Engineer: The target is a bacterial toxin of the BrnT family, and the binder is a nanobody, numbered sequentially along its chain.

Target: MSAFEYDEAKSQANLEKHGISFSDAQAIWADPDALEVQARSEDEPRFLVIGMIGQKHWSAVVTYRGTITRLISVRRSRKSEVYLYES

Starting nanobody: QVQLVESGGGLVQAGGSLRLSCTASGRTSGIKVMAWFRQAPGKEREFLATVLWSSGVTYYMDSVKGRFTISRDKGKNTVYLQMDSLKPEDTAVYYCTASETRLILQGYWGQGTQVTVSS

In silico complex, binder last:
Amino acid sequence: MSAFEYDEAKSQANLEKHGISFSDAQAIWADPDALEVQARSEDEPRFLVIGMIGQKHWSAVVTYRGTITRLISVRRSRKSEVYLYES
Amino acid sequence: QVQLVESGGGLVQAGGSLRLSCTASGRTSGIKVMAWFRQAPGKEREFLATVLWSSGVTYYMDSVKGRFTISRDKGKNTVYLQMDSLKPEDTAVYYCTASETRLILQGYWGQGTQVTVSS
């Protein structure tokens, strides 16, 4: 079980923009079929974690600080991400 | 409880090809994904490609798409990386990974195999 961290102001902004707080987005990691790939980044490595909460697919951008997962953004998954997840 | 052994590295001229192999042994029945990373001197480890173990579906980073091909042979518990049109910037230690979840960083890592591309 990973510990999570995030900026609370960014979590609130994410809720307003994308309909999910970073607290609620942690449920992505309850999906045993969650899929991780590397996301594009120019600085520290970022990863995309695709998973389901209920009937919806969500994609989270994260970085890792040791064993701690830092949430950067979360949005509804794009069609290509859903395709990859369901493969 | 999974051991990974990479092979196939070596010295190759620019424009050439190499095929890397990585064989998983031990308790391999739970493997859900295998992937390749590389690390050049002084740089962070870079993800290259992954294959979903059951379906064989693949995903590539743009930097290698079209030049590298990941594939797997489930019967041999082996993943391959075919590397074509090699460039000096592909010089790195190549690592394979295997994970019992689809979270690629939670898995096992091999010791790596050196690939050196001369100009």

Where is the site?

Analyst: It centres on the target strand from L35 to Q38, with neighbouring strands and the C-terminal end. The binder's CDR3 runs along that strand, hydrogen bonding to E36, while CDR2 meets target V37, L84 and S87. Framework D62 forms a salt bridge with target R40. All structures and binding outcomes here are computed, not measured.

Engineer: What happens in the first round, with S55Q/L105K?

Analyst: The modelled interaction gets much weaker, with no reliable pose. Binder S55 only grazes target S87, but L105 lies against target E36, F47 and Y64. Lysine may suit that partly aromatic patch poorly, though the two mutations can't be separated.

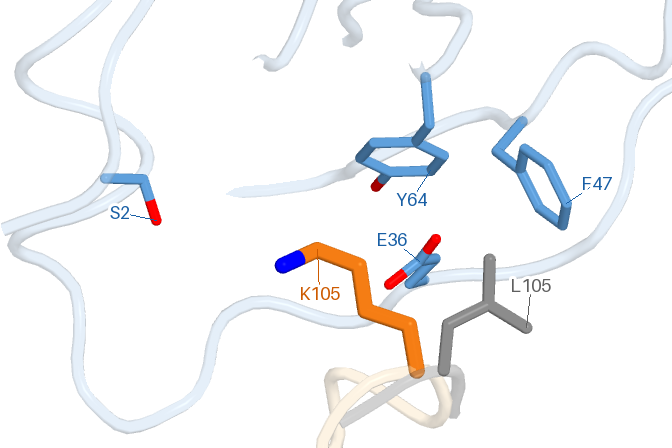
L105K near target E36, F47 and Y64, with the old side chain gray, the new one orange and target residues blue. In every panel, a dashed line is a polar contact in that particular model; the discussion ignores those that don't recur across predictions.

Engineer: And V57G/Y59W/R102K?

Analyst: The modelled interface deteriorates sharply, and the placement becomes uncertain. In CDR2, glycine removes the side chain touching target S87, and tryptophan adds bulk beside target V37 and L84. In CDR3, lysine replaces an arginine that hydrogen bonds to the target backbone at D33 and Y85. Any of these could contribute.

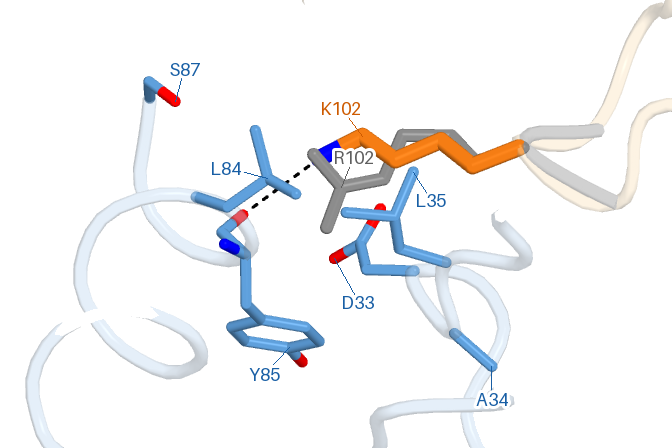
R102K beside target D33, L35 and Y85.

Engineer: What about V33I in CDR1 with T101N in CDR3?

Analyst: V33I/T101N strengthens the modelled interaction and becomes the current lead. Neither position touches the target steadily, before or after. Binder I104 gains contact with target V37 and F47, while L105 stops packing against E36. The mutations may reshape CDR3 indirectly.

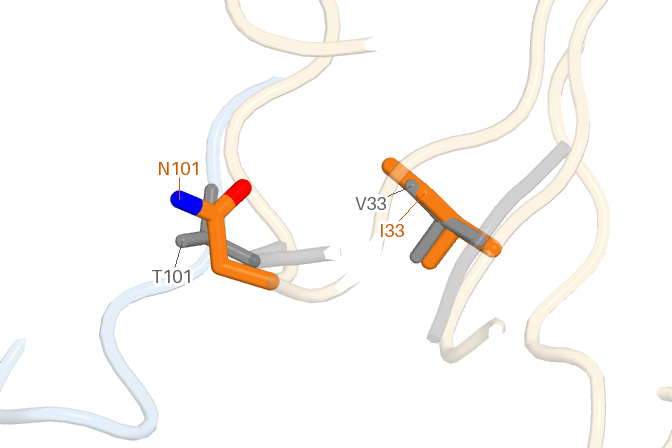
V33I and T101N, with no target residue close enough to draw.

Engineer: Next is R102K/L103N/I104V, all in CDR3.

Analyst: The modelled interaction is essentially unchanged, so the current lead stays. K102 keeps arginine's hydrogen bonds, which suggests lysine alone doesn't account for round two. N103 trades contact with target A34 for a hydrogen bond to E36. The smaller V104 still reaches target V37, but not F47. Gains and losses may cancel.

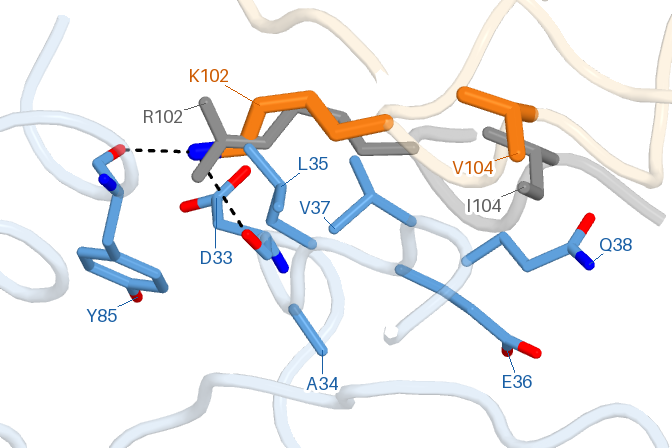
R102K and I104V along target D33 to Q38 and Y85.

Engineer: How does I104V/L105D fare?

Analyst: It makes the modelled interaction far weaker. D105 loses leucine's contacts with target F47 and Y64 and puts a negative charge near target E36, while V104 misses V37 and F47. Since valine was tolerated last round, repulsion and lost packing at 105 are the likelier causes.

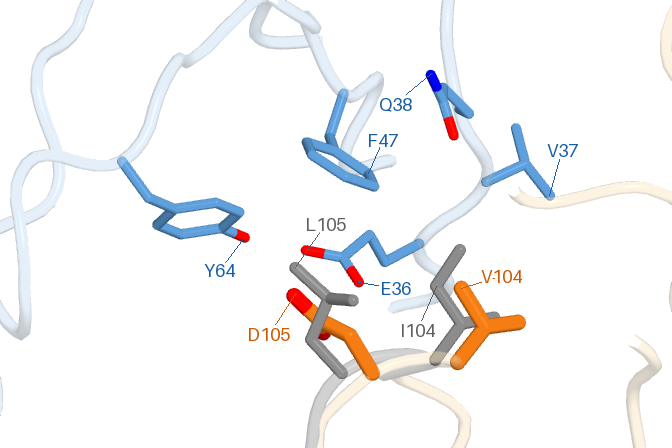
I104V and L105D near target E36, V37, F47 and Y64.

Engineer: What does S55G/V57I do in CDR2?

Analyst: The modelled interface deteriorates badly. G55 gives up a marginal touch on target S87, and I57 sits against S87 just as valine does. Such small contact changes don't explain the drop.

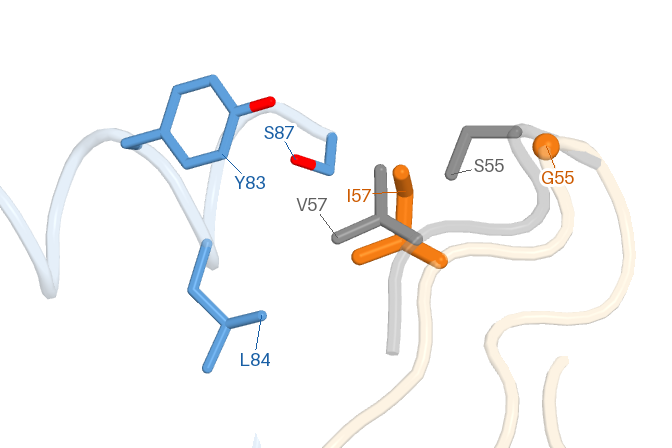
V57I and S55G near target Y83, L84 and S87.

Engineer: And T58P/Y59F, in the same loop?

Analyst: The modelled interface holds about level, and the current lead stands. P58 loses threonine's faint contact with target L84. F59 keeps target V37 but loses L84 and, lacking a hydroxyl, the lead's hydrogen bond to the Q38 backbone. That bond appears dispensable here.

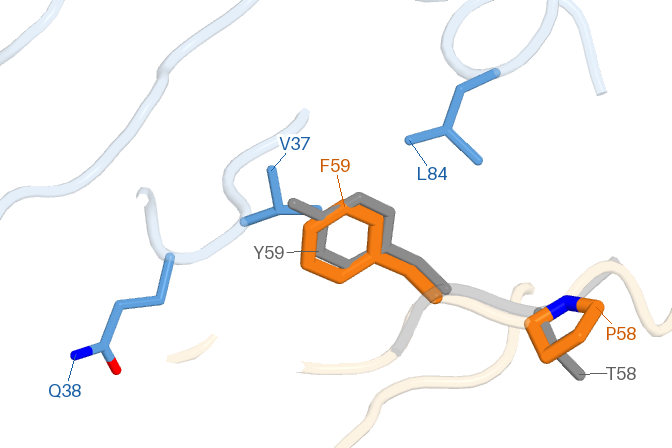
Y59F and T58P near target V37, Q38 and L84.

Engineer: What comes of V57K/Y59H/I104R?

Analyst: A much weaker modelled interaction, in a shifted pose. R104 forms a salt bridge with target E36 but loses isoleucine's backbone hydrogen bond and V37 contact. K57 hardly reaches target S87, and H59 loses the Q38 bond. Binder L52 and L105 also slip off target S87 and F47, respectively. The new charge pair seemingly can't offset the poorer fit.

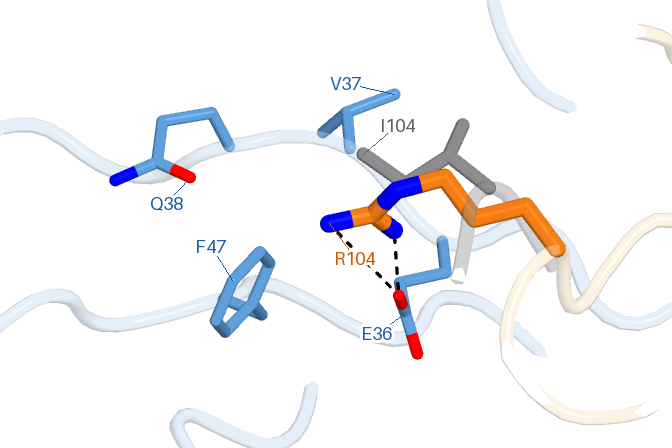
I104R among target E36, V37, Q38 and F47.

Engineer: How about L103M/L105N?

Analyst: With this pair the modelled interface improves, giving a new current lead. M103 keeps target A34 and E36 and extends to V49. N105 loses target Y64 but retains F47 and the backbone hydrogen bond, and adds another bond to E36. Unlike aspartate, its neutral amide can donate to a carboxylate. Either mutation may carry the gain.

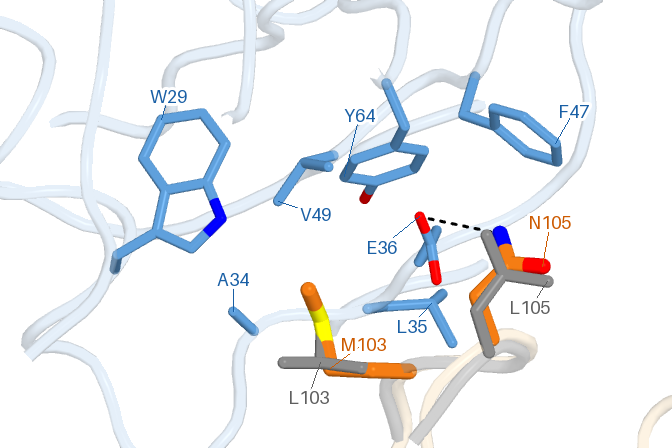
L103M and L105N near target A34, E36, F47, V49 and Y64.

Engineer: Then E100L/M103Y/N105L?

Analyst: The modelled interaction gets stronger, and this becomes the current lead. Y103 keeps methionine's contacts and adds target W29, plausibly because its ring covers more of that hydrophobic patch. L105 gives up the extra E36 bond and regains target Y64. Position 100 has no steady contact either way. Elsewhere, binder L52 and V57 gain target L84 and Y83, respectively, while framework F47 loses its bond to target Q38. No single mutation can be credited.

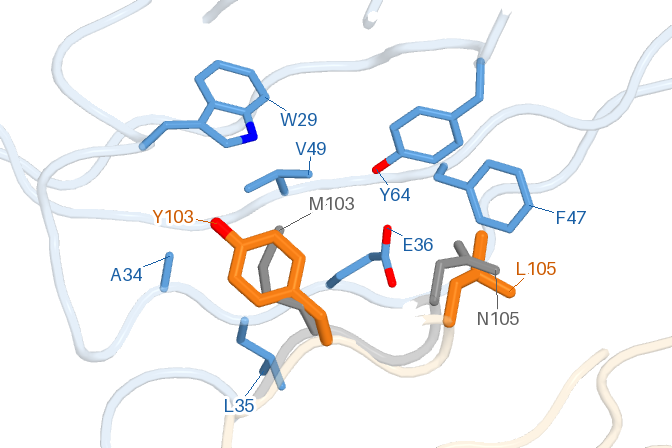
M103Y and N105L near target W29, E36, F47, V49 and Y64.

Engineer: What follows from Y59F/Y103I?

Analyst: The modelled interface deteriorates steeply. I103 reaches neither target W29 nor V49. F59 again loses target L84 and Q38, and other CDR2 contacts with the C-terminal end fall away. Y59F was tolerated earlier, so losing the ring at 103 probably matters more.

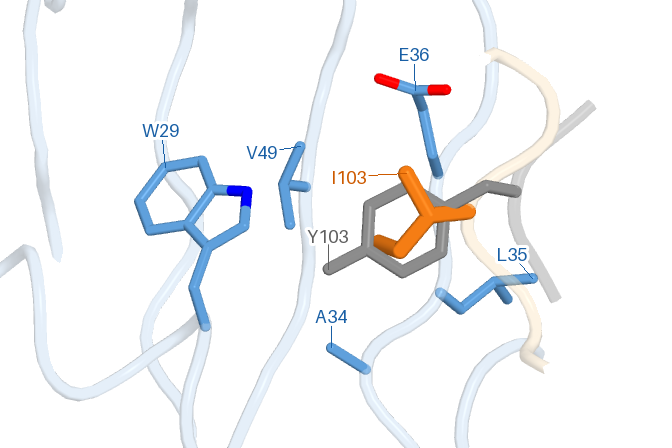
Y103I near target W29, A34, E36 and V49.

Engineer: And R102G/Y103L/L105V?

Analyst: The modelled interaction weakens drastically, leaving no dependable pose. Glycine has no side chain to bridge the target backbone at D33 and Y85. The other mutations shrink the residues facing target W29 and Y64, so CDR3 may lose several supports at once.

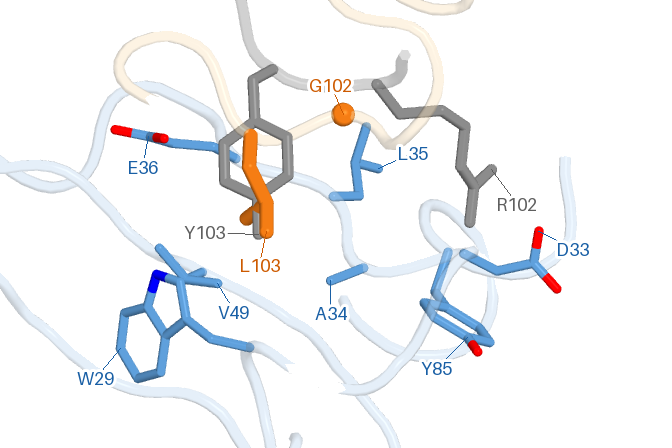
R102G and Y103L near target W29, D33, E36 and Y85.

Engineer: Where does T50G/T58S/R102W land?

Analyst: Its modelled interaction is far weaker, and the binder can't be placed with confidence. The two CDR2 threonines only brush target V37 and L84. Tryptophan at 102 is rigid and uncharged, and probably can't reproduce the hydrogen bonds that arginine and lysine make, though its effect isn't isolated.

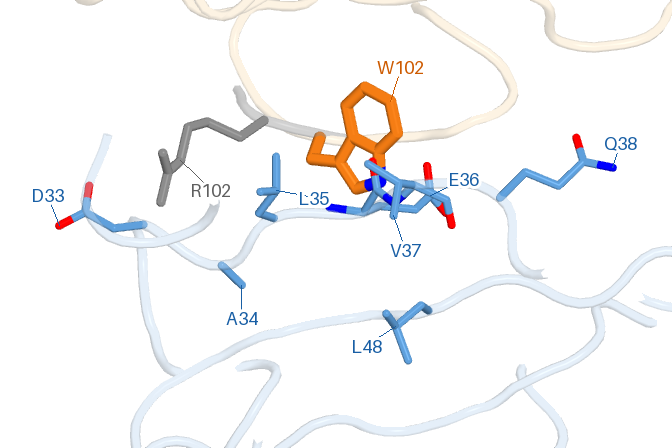
R102W, overlaid on the earlier design's pose, near target D33, L35 and E36.

Engineer: What about L52T/Y59R in CDR2?

Analyst: Here the modelled interface deteriorates severely, with no trustworthy pose. In the lead, L52 rests on target L84 and S87, and Y59 on V37 and L84. A small polar residue and a charged one presumably cover that largely nonpolar surface poorly.

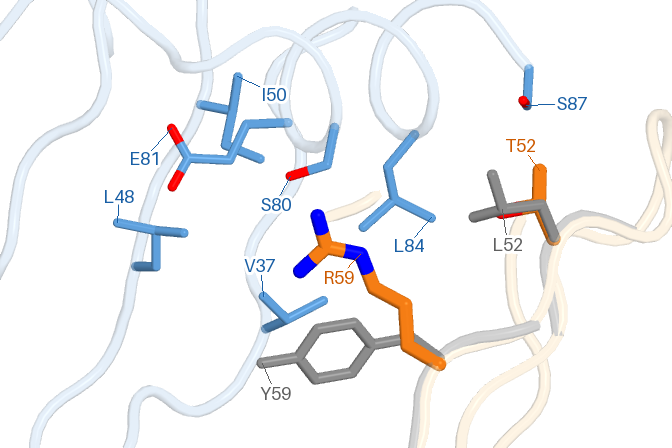
Y59R and L52T, overlaid on the earlier design's pose, near target V37, L84 and S87.

Engineer: And I33V/Y103L, which restores two starting residues?

Analyst: The modelled interaction gets much weaker. L103 keeps target A34 and E36 but loses W29 and V49. V33, like isoleucine, has no steady contact, yet binder I104 loses target Q38 and F47. This is consistent with both the reach of Y103 and an indirect role for I33.

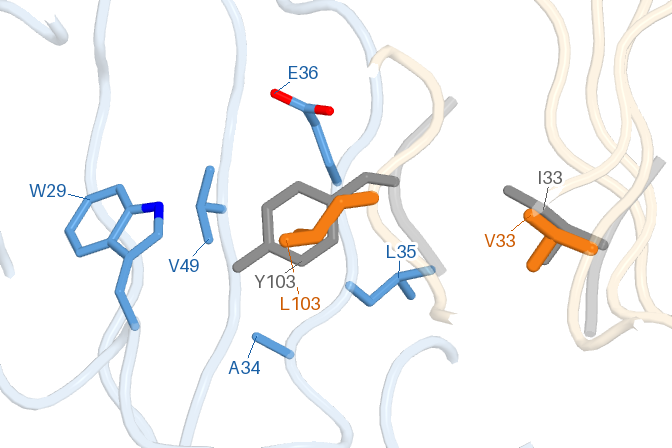
Y103L and I33V, with target W29, A34, E36 and V49.

Engineer: What does S55E/Y103D/I104L give?

Analyst: A large deterioration in the modelled interface, and no settled pose. Aspartate at 103 would replace the ring against target W29 with a negative charge near E36. E55 adds charge beside target S87, and L104 changes the branching of a side chain fitted against V37 and F47. Their separate effects are unknown.

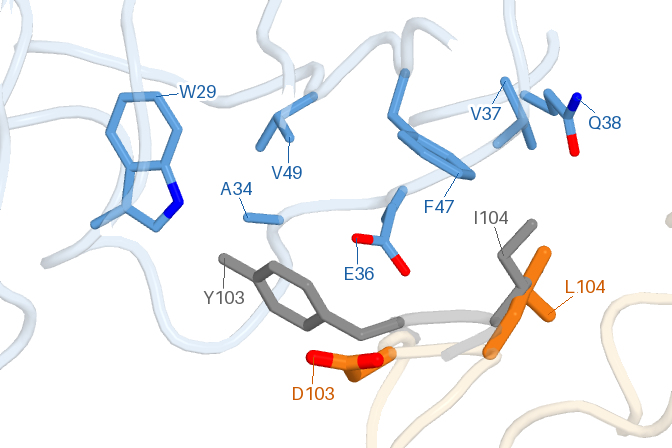
Y103D and I104L, overlaid on the earlier design's pose, near target W29, E36, V37 and F47.

Engineer: Which design is best overall?

Analyst: The lead from round ten, which carries V33I/E100L/T101N/L103Y relative to the start. Its modelled interaction is far stronger than the starting nanobody's, and its interface is predicted with confidence.

Final sequence: QVQLVESGGGLVQAGGSLRLSCTASGRTSGIKIMAWFRQAPGKEREFLATVLWSSGVTYYMDSVKGRFTISRDKGKNTVYLQMDSLKPEDTAVYYCTASLNRYILQGYWGQGTQVTVSS

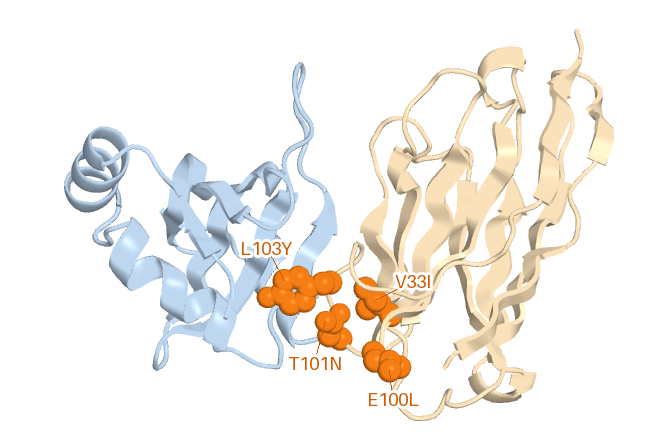
The final complex, with the target pale blue, the binder pale orange and side chains that differ from the start as orange spheres.

Engineer: So what does this target want from a binder?

Analyst: The predictions favor a CDR3 that hydrogen bonds through its backbone to target E36, with side chains covering the surrounding patches. Binder position 102 suits a long, positive hydrogen bond donor, arginine or apparently lysine, for the target backbone at D33 and Y85. At 103 they favor a large side chain reaching target V49 and, with tyrosine, W29. Isoleucine fits 104, against target V37 and F47, and 105 accepts leucine or asparagine.

In CDR2, they favor keeping L52, S55, V57 and a tyrosine or possibly phenylalanine at 59, facing target V37 and the C-terminal end. Framework D62 retains its salt bridge with target R40. Binder I33, L100 and N101 arrive in improved designs without steady contacts, so any benefit is probably indirect.

The changes to avoid, though all judged in combination, are acidic residues near target E36, positive charges at binder 57, 59, 104 or 105, glycine or tryptophan at 102, and a smaller side chain in place of Y103.